# Editing a minibinder against an Aquimarina TerB family protein

The target was a TerB family tellurite resistance protein from Aquimarina, possibly a single domain of it.

Target sequence: MKNQVEFYQSLGKLFYAVAASDKNVRAAERAFLKEFINTQWTLLEDSTDEFYTAAAFQIEIVFDWYEENGVTSEESLTSFKTFKHNNPSYFTPGINQMIWHTAIGIADSFSGINKYEAIVLSKIQSLLNIES

Starting 66-residue binder: NEELEMIEKQLKSFIIHFKGVELSEEERKLIRFFDRKVLKAMGIYKKDVTPEFLSLFKQFRELLFQ

The predicted pose of the binder on its target:
């Protein structure tokens, strides 16, 4: 039961790492993530499976928690990498593409992708084996 | 109220997944963080707080003592 929750919590860490890349989380980035969770992540598995849909709401909780505690982008990305290393079966190609689209959307939500966001996205692209 | 509606979904997420489950110290810290977030939101949006919201919050708060 908790393993699916931990997966979505790890996504919160990854998305926070993108948003906090220049040490300033923008309102537009948070708004994009919230919208994408409500319209995409909550419907990903099965709209009749409330158990998994409810777990997707953990993404923003962890994002907000890391922001409250001032976790650095680098620390947050490292925590995600550890989870992915230990739980590789969650990271199917389809899931990785959706993670990638979310990360790009966050980065592009405020005046286009800046240098710091591009560095973090490059690391994510490599980690998820995303083709350019 | 969009803020309280999202918080309701997040309260349900905690209740569904964590009630009756052995909690790590990290999970307990997350629950304490969220408790503070909900209390702050209720103070800001007092007039929008419903009996259903309070019932969910009460159920969530049981996790603090589990």
């Amino acid at each position: 039961m908790k393993n699916q929750v931990e997966f979505y919590q790890s996504l919160g860490k990854l998305f926070y790492a993108v948003a906090a890349s220049d040490k300033n989380v923008r309102a537009a980035e948070r708004a994009f993530l919230k919208e994408f969770i409500n319209t995409q992540w909550t419907l990903l598995e099965d709209s009749t499976d409330e158990f998994y849909t409810a777990a997707a709401f953990q993404i923003e909780i962890v994002f907000d928690w890391y922001e409250e505690n001032g976790v650095t982008s680098e620390e947050s990305l490292t925590s995600f990498k550890t989870f992915k290393h230990n739980n590789p079966s969650y990271f199917t190609p389809g899931i990785n593409q959706m993670i990638w689209h979310t990360a790009i959307g966050i980065a592009d939500s405020f005046s286009g992708i800046n240098k710091y966001e591009a560095i973090v996205l490059s690391k994510i692209q490599s980690l998820l084996n995303i083709e350019s | 109220n969009e803020e309280l509606e999202m918080i309701e979904k997040q309260l349900k997420s905690f209740i569904i997944h964590f009630k009756g489950v052995e909690l790590s110290e990290e999970e307990r810290k997350l629950i304490r963080f969220f408790d503070r977030k909900v209390l702050k939101a209720m103070g800001i949006y007092k007039k929008d707080v419903t009996p259903e919201f309070l019932s969910l919050f009460k159920q969530f708060r049981e996790l603090l003592f589990q």

The site was helical. Target residues F51, A54, A55, F57, I61 and W65 offered a nonpolar surface, joined by V5 and interspersed with polar groups, including K2, K34, Q58, E60 and D64. The binder met it with two helices and their connecting loop.

All structures here were predicted, and every binding outcome was calculated from them rather than measured. Each variant was compared with the reference, the best design up to that point, initially the starting binder.

## 1. L30F

Binder L30, in helix 2, packed against target I61 and W65. Computed binding went down sharply with phenylalanine. The ring kept both partners and reached target V62, but binder H17 and E22 each lost a hydrogen bond and E26 left target W65. The extra bulk probably displaced its neighbors.

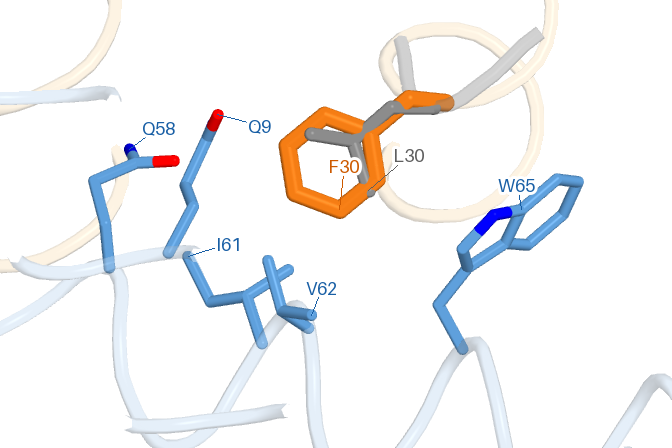
L30F beside target I61, V62 and W65, with the old side chain gray, the new one orange and target residues blue. Each close-up shows one of several predicted models, with close polar atoms joined by dashes; the text follows the consensus of the predictions, so the two can differ.

## 2. S13F

In helix 1, binder S13 sat against target A54, hydrogen bonding to its backbone and to target Q58. The edit was predicted to diminish binding greatly, and no reliable pose emerged. Phenylalanine cannot make those side-chain bonds and was probably too large for the space.

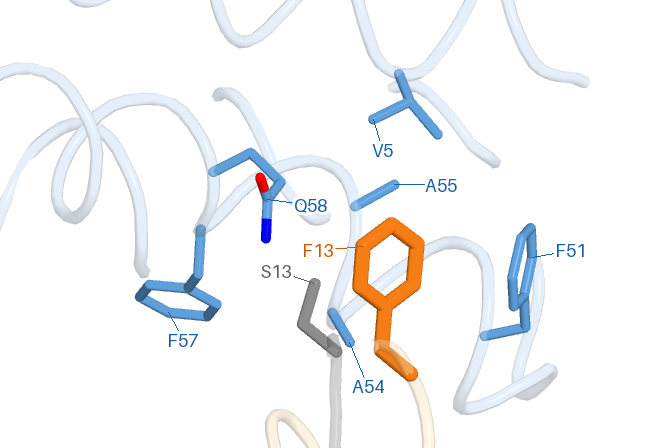
S13F with target A54, F57 and Q58.

## 3. E26W+K37N

Both positions lay in binder helix 2, where E26 rested on target W65 and K37 formed a salt bridge with target D64. Computed binding fell steeply. The model could not place this variant with confidence, and the added bulk could not be separated from the lost charges as a cause.

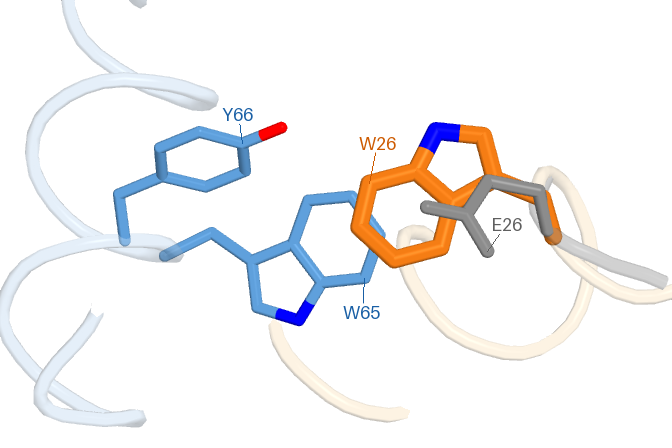
E26W near target W65 and Y66, with the variant laid onto the reference pose.

## 4. E27I

Binder E27, in helix 2, paired with target K2 while lying near the like charge of target E6. Isoleucine sent computed binding far down. It only grazed target Q9, and binder loop residues V21 and E22 also lost K2. Removing the lysine's charge partner likely loosened this edge.

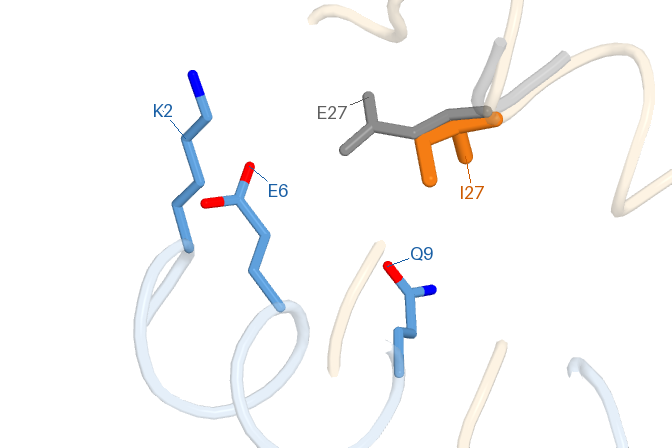
E27I with target K2, E6 and Q9.

## 5. K37R

This edit exchanged the binder lysine paired with target D64 for another positive residue. It was predicted to diminish binding substantially. Arginine kept the salt bridge and added packing on D64, so local contacts did not explain the drop. Farther away, binder H17 lost its hold on target F51 and A54.

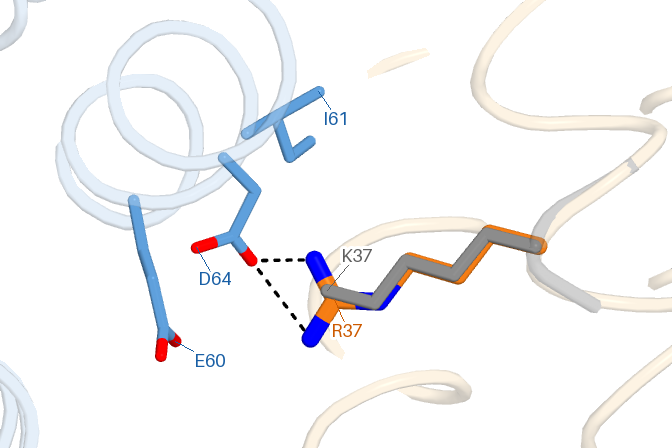
K37R with target E60, I61 and D64.

## 6. K9Q

Binder K9 lay against target F57 from helix 1. With glutamine, computed binding stayed about level, and the reference was kept. Q9 packed on the same ring, suggesting that this contact needed the side chain's carbons more than its charge.

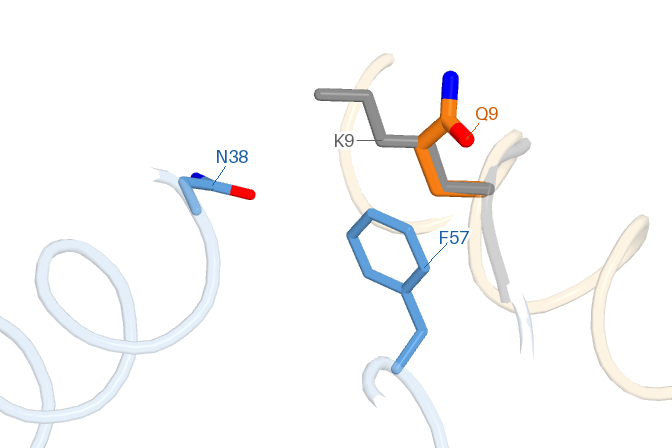
K9Q with target N38 and F57.

## 7. E27D

Binder E27, bridging to target K2 close to target E6, was shortened by one carbon. Computed binding went up, and this variant became the reference. Aspartate kept the salt bridge without the close approach to E6, probably easing repulsion. Binder F18 also gained target Q58, although V21 and E22 lost their packing and hydrogen bond with K2.

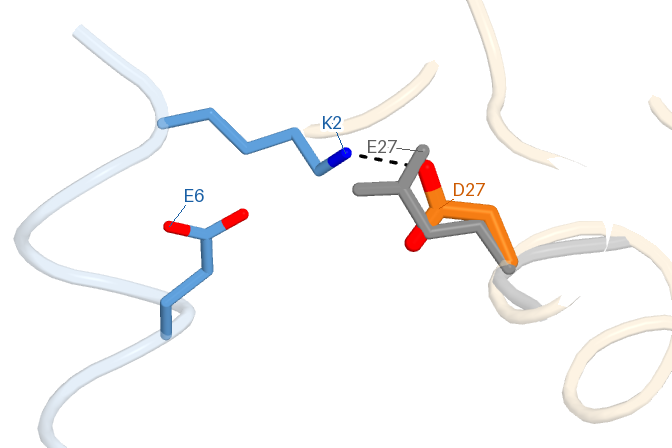
E27D with target K2 and E6.

## 8. K37R

Binder K37, still paired with target D64, was changed to arginine again, now alongside D27. Computed binding hardly moved, and the edit was not kept. Arginine made the same D64 contacts as before, but this time binder H17 stayed in place. The earlier penalty therefore seemed not to be intrinsic to arginine.

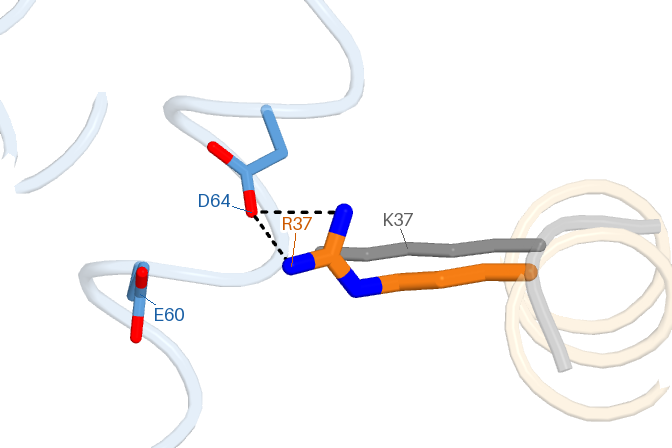
K37R with target E60 and D64.

## 9. I16M+E22H

Binder I16, in helix 1, packed on target E50 and F51, while loop residue E22 just brushed target K2. Together the edits were predicted to diminish binding. Neither new side chain held a steady contact, and binder F18 left target Q58. Lost packing at position 16 was a plausible cause, though neither edit was tested alone.

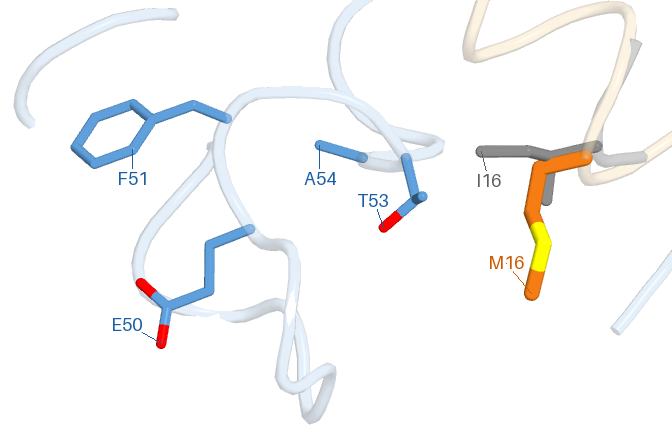
I16M with target E50, F51 and A54.

## 10. F18I

From helix 1, binder F18 contacted target V5 and Q58. Computed binding went down with isoleucine. It found no lasting partner, and neighboring H17 lost its hydrogen bond to the backbone of target A55. The shorter, branched side chain apparently lacked the ring's reach.

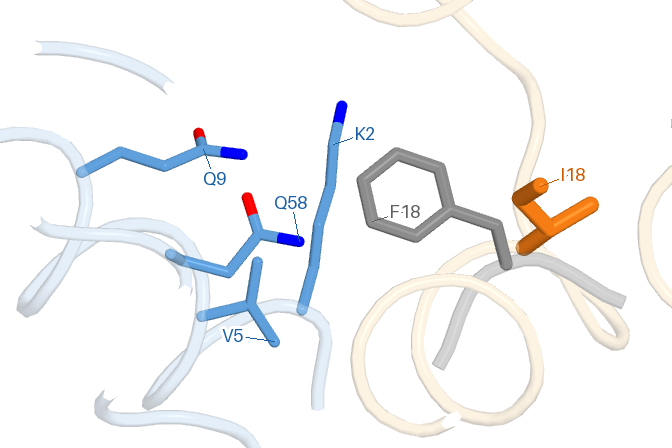
F18I with target K2, V5 and Q58.

## 11. Q10E+H17L

In binder helix 1, Q10 hydrogen bonded to target E60 and packed on I61. Binder H17 lay among target V5, F51, A54 and A55, bonding to the backbones of F51 and A55. The pair was predicted to boost binding and joined D27 in the new reference.

L17 gave up the hydrogen bonds but kept all four packing partners and added target Q58. E10 retained target I61 while sitting near the like charges of E60 and D64, and binder K37 gained a salt bridge to E60. Leucine may have suited the largely nonpolar pocket, and the new bridge may have offset repulsion, but neither edit could be credited separately.

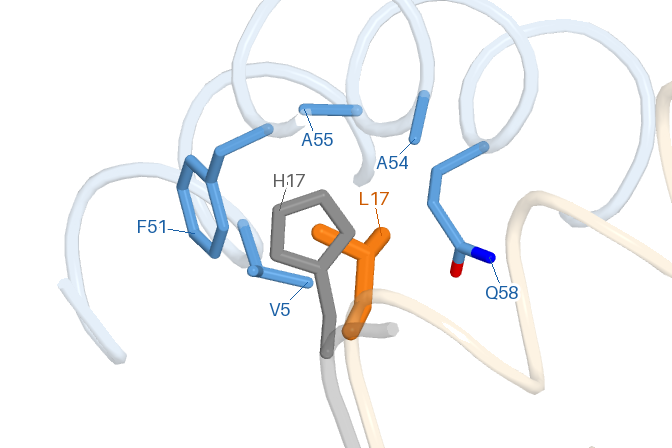
H17L among target V5, F51, A54, A55 and Q58.

## 12. K29L+L30Y

Binder K29 and L30 both packed on target W65, with L30 also touching I61. A large fall in computed binding followed. L29 scarcely reached W65, while Y30 met target Q9, V62 and W65 but not I61. Binder F34 lost I61 too. As with L30F, a ring here may have disturbed the packing, although K29L could have contributed.

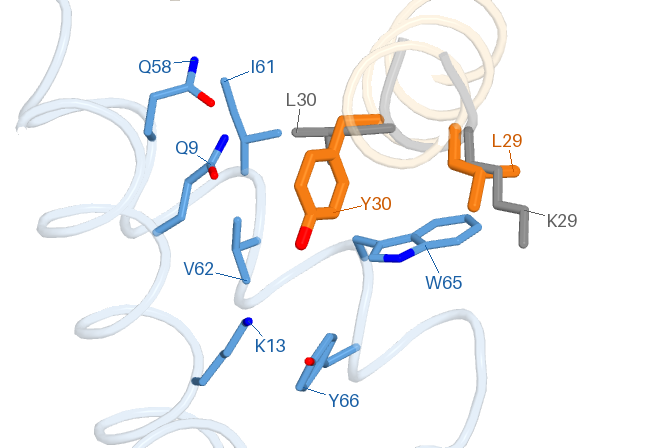
K29L+L30Y with target Q9, I61, V62 and W65.

## 13. K9E+E26R

Binder K9 now hydrogen bonded to target N38 as well as packing on F57, and binder E26 rested on target W65. Reversing both charges drove computed binding far down and left no trustworthy pose. Glutamate might have been unwelcome near the target's acidic residues, but the two effects could not be disentangled.

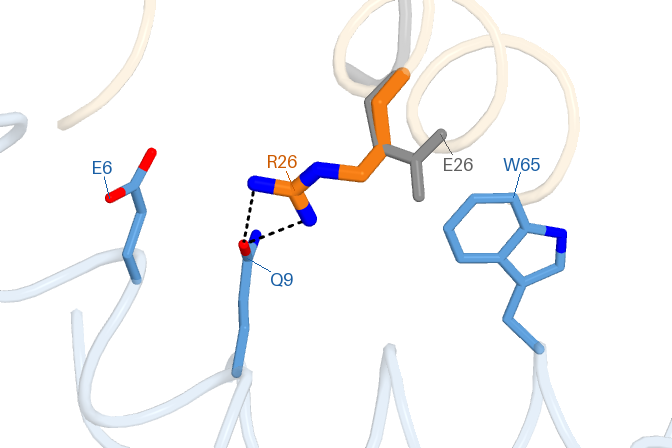
E26R with target E6, Q9 and W65.

## 14. E3R

Near the start of helix 1, binder E3 formed a salt bridge with target K34. Arginine was predicted to diminish binding severely. It made no stable contact, and distant contacts went too, including binder F18 with target V5 and binder F34 with target I61. A positive charge facing K34 may have shifted the whole binder.

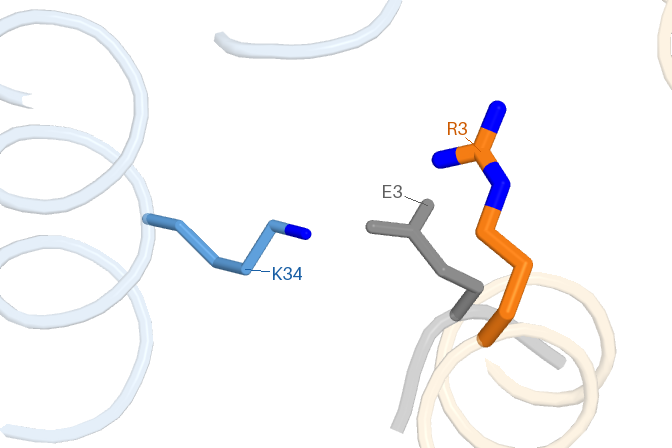
E3R with target K34.

## 15. I16P

Binder I16 packed on target E50 and A54 in this reference. Computed binding dropped heavily with proline. P16 only skimmed target F51 and A54, and binder S13 lost its bond to the A54 backbone. Proline lacks the amide hydrogen used in helical bonding and probably distorted helix 1.

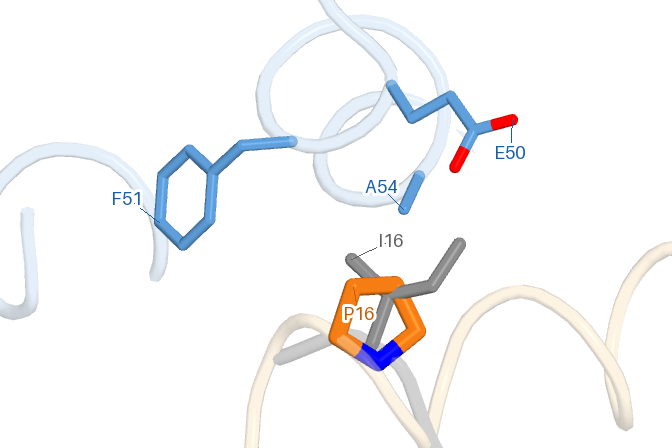
I16P with target E50, F51 and A54.

## 16. M6F

Binder M6, in helix 1, lay against target F57 and E60. Phenylalanine left computed binding essentially unchanged and was not carried forward. It kept both contacts and added target K34 and N38, so there seemed to be room for a ring but little reward for it.

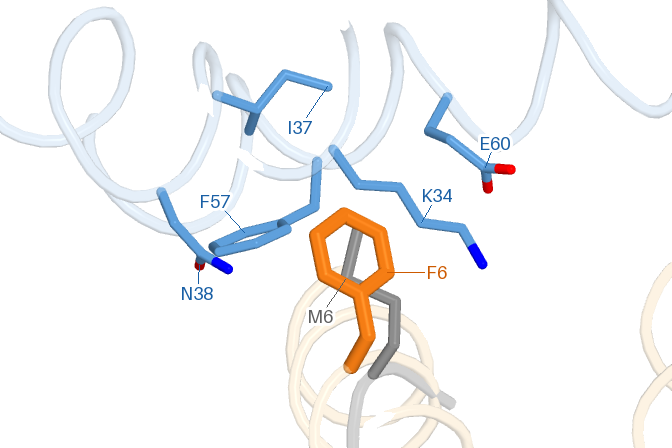
M6F with target K34, N38, F57 and E60.

## 17. E3Q

Here binder E3, the partner of target K34, became its neutral amide. Computed binding held roughly steady, and the reference stood. Q3 had no persistent target contact, suggesting that the salt bridge was dispensable and that E3R had suffered from its positive charge or size.

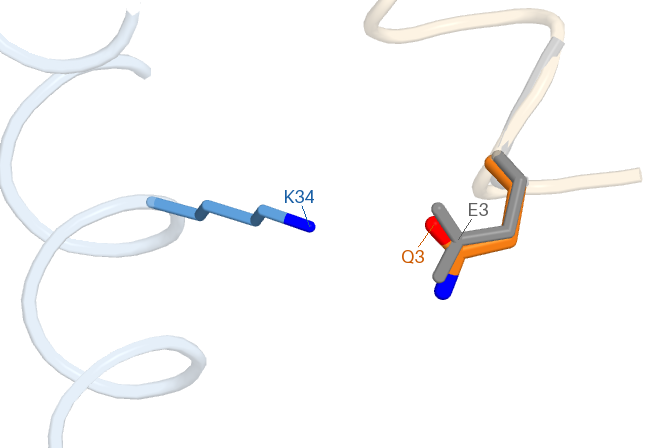
E3Q with target K34.

## The resulting design

The best design was variant 11, carrying Q10E+H17L+E27D. Its computed binding was above that of the starting binder, and its interface was predicted with confidence.

Final sequence: NEELEMIEKELKSFIILFKGVELSEEDRKLIRFFDRKVLKAMGIYKKDVTPEFLSLFKQFRELLFQ

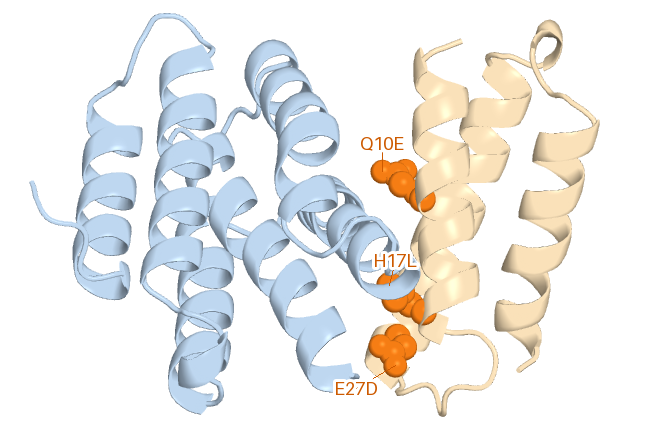
The final complex, with the target pale blue, the binder pale orange and the side chains that differ from the start as orange spheres.

## What the predictions favored

In binder helix 1, the predictions favored small, polar serine at 13 against target A54 and Q58, isoleucine at 16, and phenylalanine at 18 reaching target V5. Leucine at 17, in the pocket around target F51 and A55, was favored together with glutamate at 10. In helix 2, they favored leucine at 30 against target I61 and W65. Binder F14, F33 and F34 completed that packing but were never varied.

The clearest charge preference was a short acid at binder position 27, reaching target K2 while staying clear of E6. Lysine at 37 served target E60 and D64, and arginine offered no predicted gain. Binder positions 3 and 9 tolerated glutamine, and 6 tolerated phenylalanine. The predictions argued against aromatic bulk at 13 or 30, proline at 16, isoleucine at 18 or 27, and arginine at 3 facing target K34.